# Fitting a nanobody to the S1 domain of ribonuclease R

A leucine sits just after a proline on the S1 motif domain of *Helicobacter pylori* ribonuclease R, offering a greasy foothold beside a lysine. That surface was the target for a 118-residue nanobody. Every structure and binding outcome here was computed, not measured.

Target: LELLEKEFLGVVLEVKDWVVVGLKEFIGLKVLVKTNKVFKPLEKVRVTITHADLILGQVRGEITERIKEHVS

Starting nanobody: QVQLQESGGGLVQAGGSLRLSCAASGTISSNDPMGWYRQAPGKERELVAGIMSAGNLYYADSVKSRFTISRDNAKNTVYLQMNSLKPEDTAVYYCAAVDWGPDFKTYWGQGTQVTVSS

In silico complex, binder last:
């Protein structure tokens, strides 16, 4: 699918067993990321989608970058 | 463009309550994640509470059950109700929003001081 192998900007929405990321480009689409790294809600991240099953509504991916938020 | 204006800070005795308000200008929608951060002197800014898309809520463990975040979409305002305040809650509190528009920027308010005395 055209979503695979692309990088997307997103925001961490929840942190449970999986990190849930909402994508900027597709409001309402949630990407599940299994990771041992620690993230917090409201962090901006870059993700790739590694598995998409649009019939089951399941989208999984990897966070490739944490976009640092800083007020200067 | 987005502007955030906090209000409601002040000096309060331990055990007391305050309600912070964050009025957002213009373009903020209920789909834009918003939150309250705080920063005490010598410490890193930390996320205290967040209100995400579809109304999902986040609270830091240190404030859970004592603080409540809410949003009034008609007034374009996010609130932080802070109850049972402790001296360790003393900090500058900042409102933040992520605008999901073309710029994908995080906007910050100027901050409001909350001081909790014993």
């Amino acid at each position: 699918l055209e979503l695979l192998e692309k990088e997307f900007l997103g925001v961490v929405l929840e942190v449970k067993d999986w990190v849930v990321v909402g994508l900027k480009e597709f409001i309402g689409l949630k990407v599940l990321v299994k990771t041992n790294k620690v993230f917090k809600p409201l962090e901006k991240v870059r993700v790739t989608i590694t598995h998409a099953d649009l019939i089951l509504g399941q989208v999984r991916g990897e966070i490739t970058e944490r976009i640092k938020e800083h007020v200067s | 463009q987005v502007q955030l204006q906090e209000s409601g800070g002040g000096l309060v005795q331990a055990g007391g309550s305050l309600r912070l308000s964050c009025a957002a200008s213009g373009t903020i929608s209920s789909n834009d994640p918003m939150g309250w951060y705080r920063q005490a002197p010598g410490k890193e800014r930390e996320l205290v509470a967040g209100i995400m898309s579809a109304g999902n809520l986040y609270y830091a463990d240190s404030v859970k059950s004592r603080f409540t975040i809410s949003r009034d979409n008609a007034k374009n305002t996010v609130y932080l109700q802070m109850n049972s305040l402790k001296p360790e809650d003393t900090a500058v509190y900042y409102c933040a929003a992520v605008d999901w528009g073309p710029d994908f920027k995080t906007y910050w308010g100027q901050g409001t001081q909350v001081t909790v005395s014993s």

Numbering runs sequentially along each chain, without an antibody scheme. Each trial modified the best design so far, the incumbent.

## Trial 1: N31Q/F104W

Binder N31 grazed target I27. F104, in CDR3, nestled among target L9, G10, V11, K24 and K44, with a backbone hydrogen bond to K44. The variant was predicted to bind less avidly than the starting design. It could not be placed confidently; perhaps tryptophan overfilled the phenylalanine's niche.

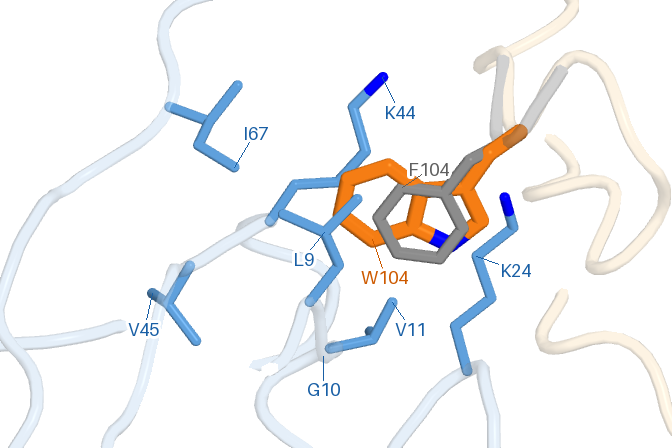
F104W among target L9, V11, K24 and K44, with the old side chain gray, the new one orange and target residues blue. Dashes in these pictures mark polar contacts in a single prediction; only those that persist from model to model count as bonds in the text.

## Trial 2: M52P/S53I

In CDR2, M52 rested on target L13 and L42, while S53 had no lasting contact. With both substitutions, predicted affinity rose, making this the incumbent. P52 met target L13 and P41, I53 reached L13, and binder P33 picked up L42. Replacing a hydroxyl with hydrocarbon probably suited L13, and proline may have stiffened the loop.

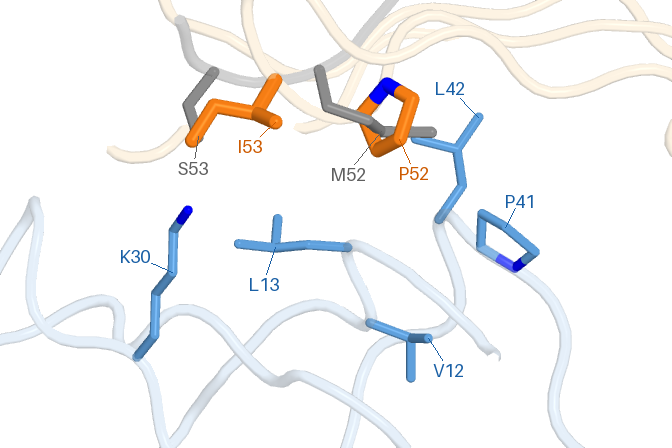
M52P/S53I beside target L13, P41 and L42.

## Trial 3: P33A/P52S/Y58F

Binder P33 touched target V11 and L42, P52 touched L13 and P41, and Y58 lay on P41 while hydrogen-bonding to K40. The variant was a far worse predicted binder than the incumbent. No reliable pose emerged. Removing both proline rings and the tyrosine hydroxyl may have cost shape and contact together.

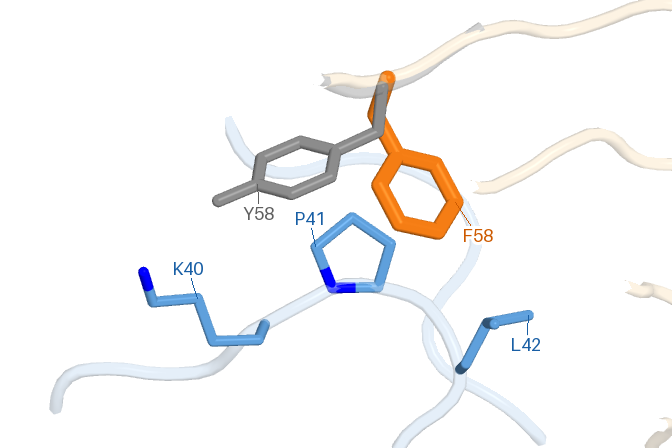
Y58F near target K40, P41 and L42, overlaid on the earlier pose.

## Trial 4: M34F/T106Y

Binder M34 brushed target L42. T106 hydrogen-bonded to K44 and, through its backbone, to E69. Carrying these substitutions, the binder was impaired in modelled binding. F34 still only brushed L42, while Y106 packed against K44 and E69 and hydrogen-bonded to the backbone of L42 and K44. Contacts appeared elsewhere too, but binder V98 lost target K44, suggesting the tyrosine displaced useful packing.

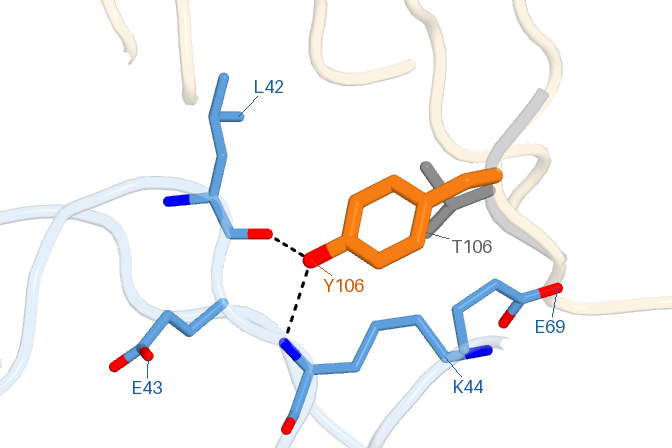
T106Y beside target L42, K44 and E69.

## Trial 5: W100L/K105R

In CDR3, W100 spread across target V11, G22, L23 and K24, and K105 skimmed K44 and E69. The computed verdict was a gain, and both substitutions were kept. L100 touched only target I27, which binder I53 now also reached, while P33 lost L42. R105 leaned on target E69, a plausible partner for its positive charge. The smaller leucine may have let the loops settle around I27.

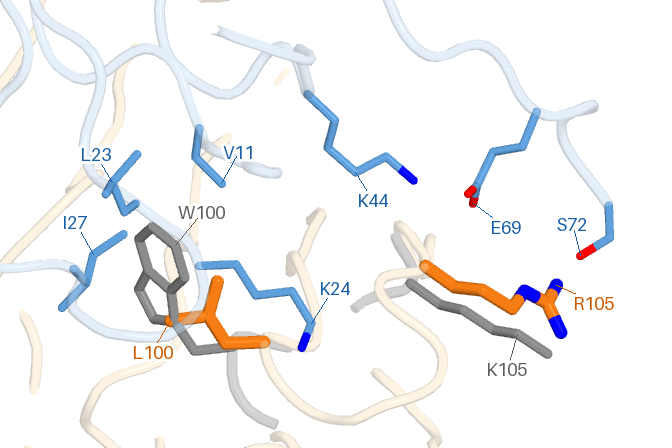
W100L/K105R with target V11, K24, I27 and E69.

## Trial 6: G101S/P102A

Both CDR3 residues made only glancing contact with target K24. The variant was predicted to perform worse than the incumbent. S101 had no stable partner and A102 stayed marginal. Binder P33 regained target L42, but I53 lost I27 and F104 lost V11. The glycine and proline probably shaped a turn that positioned other residues.

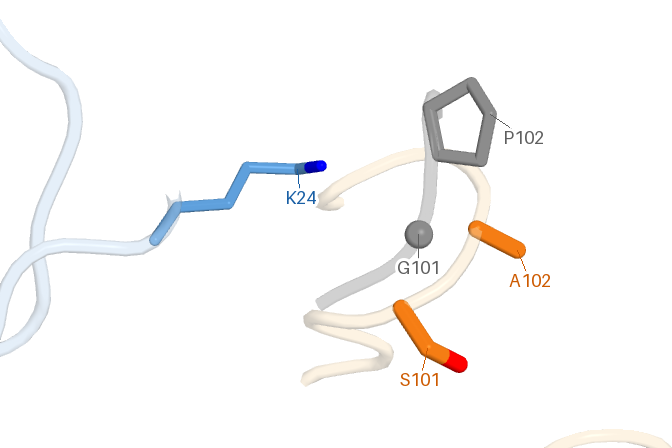
G101S/P102A near target K24.

## Trial 7: P52M/N56R

Binder P52 now lay against target L13 and L42, and N56 hydrogen-bonded to E14. This variant was expected to bind far less avidly than the incumbent. M52 covered L13, P41 and L42, but R56 gave up the hydrogen bond and lay on L13, close to target K30. Repulsion between those positive charges likely contributed. Binder L100 also lost target I27, despite added packing elsewhere.

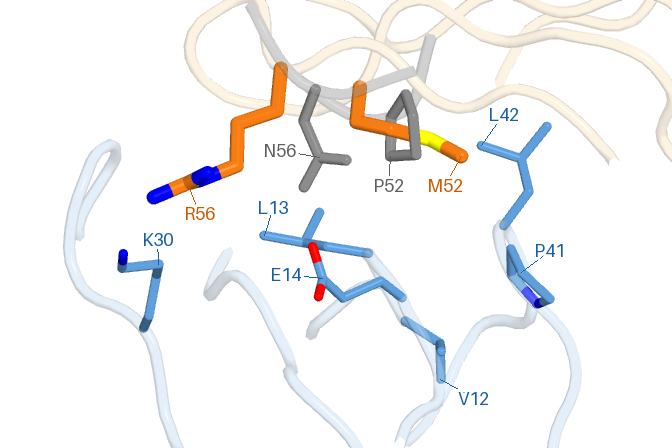
P52M/N56R beside target L13, E14, K30 and L42.

## Trial 8: P52F/N56Q/L100P

The original residues contacted target L13 and L42 (P52), E14 (N56) and I27 (L100). With all three replaced, predicted affinity fell sharply. The binding position became uncertain, possibly because phenylalanine crowded CDR2 or proline distorted CDR3.

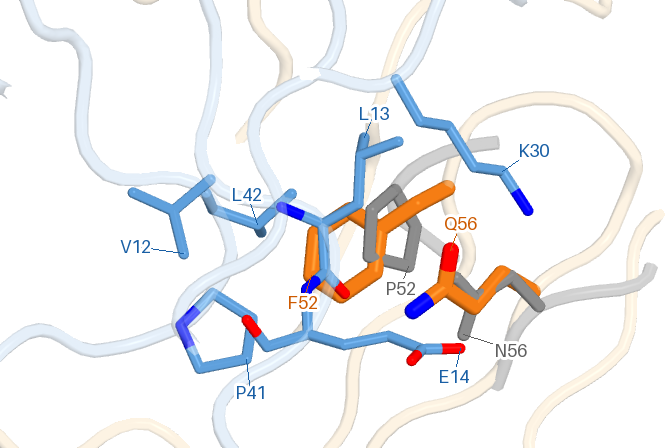
P52F/N56Q near target L13, E14 and L42, overlaid on the earlier pose.

## Trial 9: N56A/V98Y/R105H

Binder N56 bonded to target E14, V98 sat against K44, and R105 against E69. The variant was a much poorer predicted binder than the incumbent. It had no dependable pose. Alanine cannot make asparagine's side-chain hydrogen bond, histidine is mostly uncharged, and tyrosine is much bulkier than valine; any could have mattered.

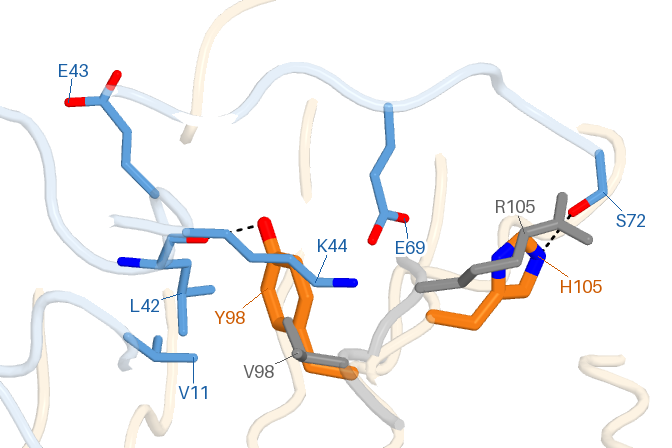
V98Y/R105H near target L42, K44 and E69.

## Trial 10: N56Q/Y58S/L100A

Besides N56's bond to target E14, these substitutions involved Y58 on target P41 and L100 on I27. Carrying them, the binder was severely impaired in computed binding. No convincing complex formed, plausibly because serine and alanine left too little surface to cover P41 and I27.

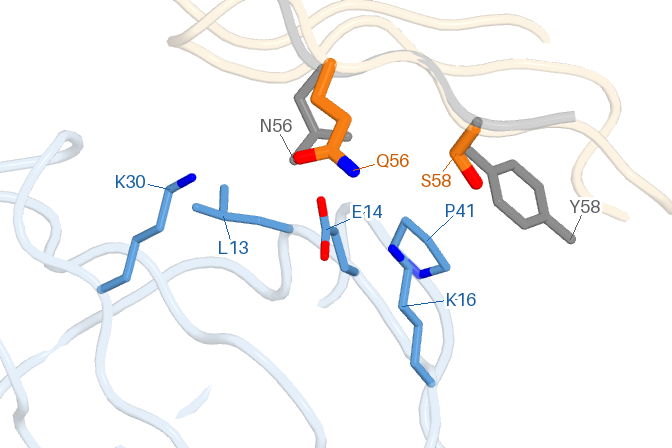
N56Q/Y58S near target E14 and P41, overlaid on the earlier pose.

## Trial 11: G35W/N56I

Binder G35 lay at the edge of contact with target L42, and N56 bonded to E14. The predicted verdict was a large loss. Without a trustworthy pose the cause stayed unclear, though a glycine's slot may well lack room for tryptophan.

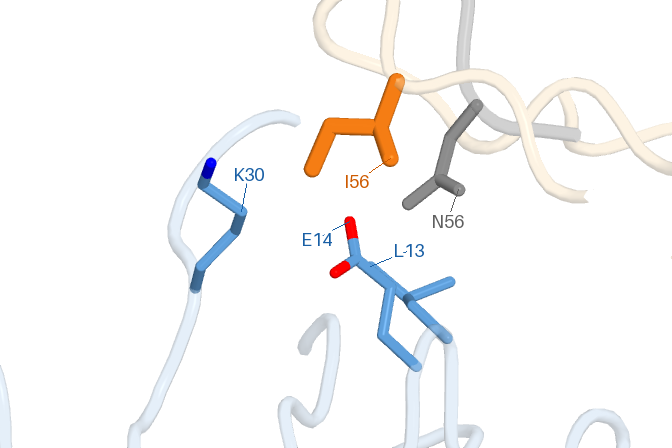
N56I near target L13, E14 and K30.

## Trial 12: P33L/I53F/Y58L

Binder P33 covered target V11, I53 bridged L13 and I27, and Y58 covered P41. The variant was predicted to perform far worse than the incumbent. Its placement was unresolved. All three replacements were hydrophobic, which suggests that shape mattered as well as greasiness.

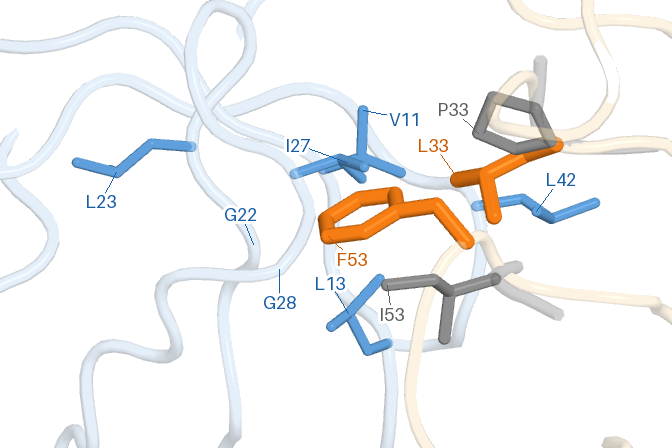
P33L/I53F near target V11, L13 and I27, overlaid on the earlier pose.

## Trial 13: Y58I/G101S

Binder Y58 rested on target P41, and G101 grazed K24. The variant was expected to bind much less avidly than the incumbent. It yielded no credible pose. Aromatic rings stack well on proline, which isoleucine cannot mimic, although G101S had also featured in an earlier loss.

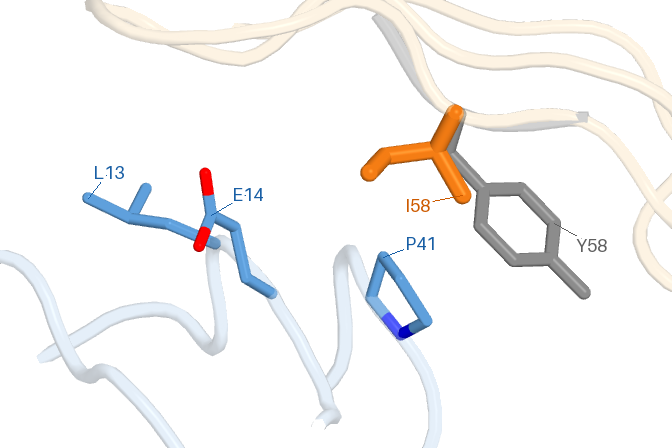
Y58I near target P41, overlaid on the earlier pose.

## Trial 14: I53L/T106W

Binder I53 touched target L13 and I27, while T106 hydrogen-bonded to K44 and E69. With these substitutions, modelled affinity dropped steeply. The complex could not be modelled confidently. As with tyrosine earlier, a large ring at 106 may have fitted poorly, but I53L could share the blame.

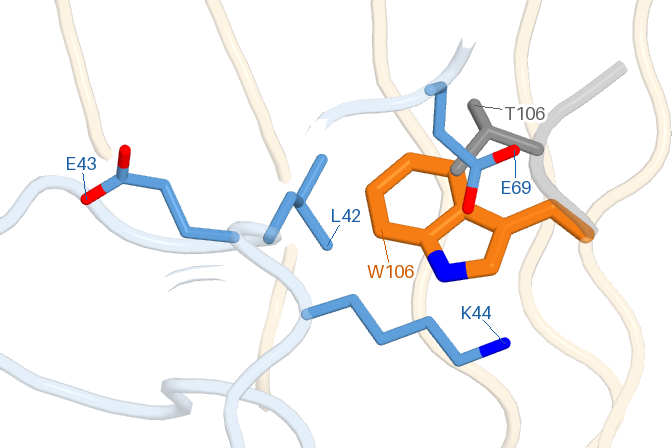
T106W near target K44 and E69.

## Trial 15: P52I/F104W

Binder P52 contacted target L13 and L42, and F104 filled its niche between L9, G10, V11, K24 and K44. The variant was a far weaker predicted binder than the incumbent. Both designs containing F104W thus lacked a reliable pose, hinting at a size limit, though it was never tested alone.

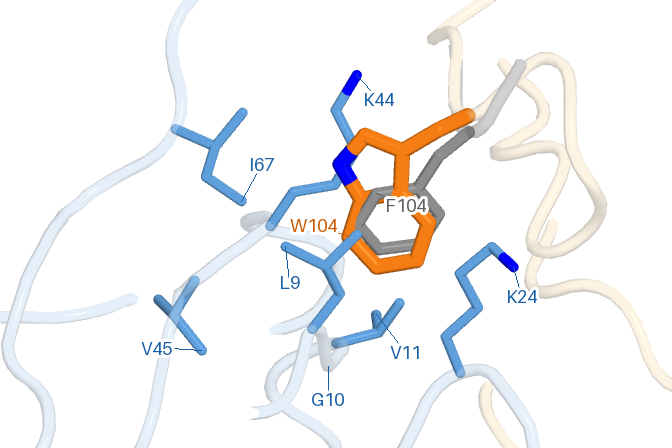
F104W among target L9, V11, K24 and K44, overlaid on the earlier pose.

## Trial 16: M34V/N56L/V98I

Binder M34 brushed target L42, N56 bonded to E14, and V98 touched K44. Carrying this trio, the binder was improved in predicted binding and became the incumbent. V34 remained peripheral. L56 traded the hydrogen bond for packing on target L13 and E14, and I98 reached V11 and L42 as well as K44. Modestly extended hydrophobic contact probably helped, although the individual contributions were not separated.

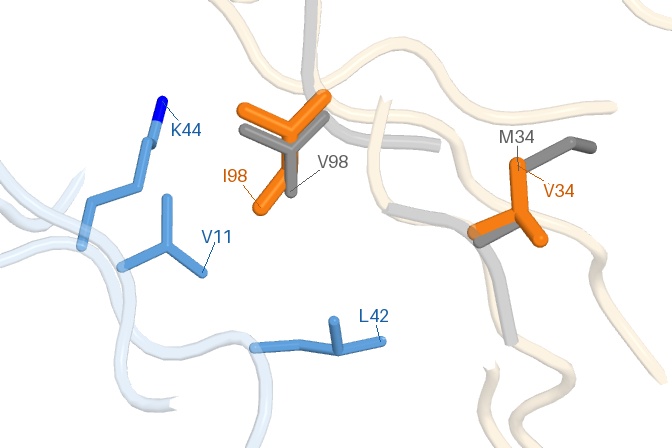
M34V/V98I beside target V11, L42 and K44.

## What this target wants

The best design carried M34V/M52P/S53I/N56L/V98I/W100L/K105R. It was predicted to bind far better than the start, with moderate confidence in its interface.

Final nanobody: QVQLQESGGGLVQAGGSLRLSCAASGTISSNDPVGWYRQAPGKERELVAGIPIAGLLYYADSVKSRFTISRDNAKNTVYLQMNSLKPEDTAVYYCAAIDLGPDFRTYWGQGTQVTVSS

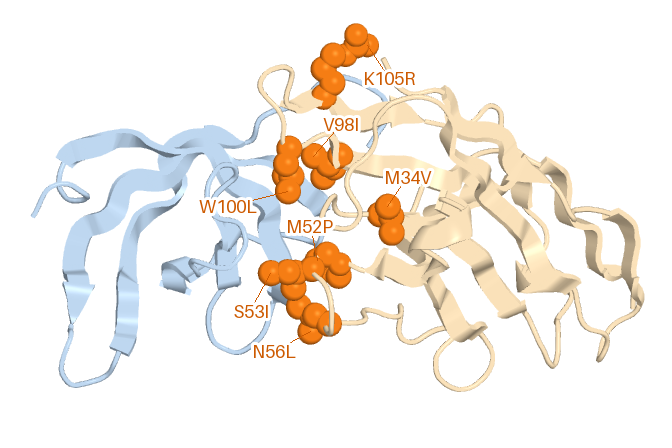
The final complex, with the target pale blue, the binder pale orange and substituted side chains as orange spheres.

The predictions favor compact hydrophobic side chains over the target's V11, L13, I27 and L42. Binder P52, I53 and L56 gathered around L13, I53 and L100 shared I27, and P33 and I98 covered V11. Framework Y37 and L47 completed the packing on L42.

They also favor keeping binder Y58 on target P41, F104 in its niche, and the small, polar T106 bonding to K44 and E69. Arginine at 105 and the G101–P102 turn belong to the preferred combination.

They argue against positive charge near target K30, large rings at binder 35, 52, 53, 98 or 106, tryptophan at 104, and replacing the prolines at 33 and 52. Because substitutions always came in groups, these are leanings, not single-residue rules.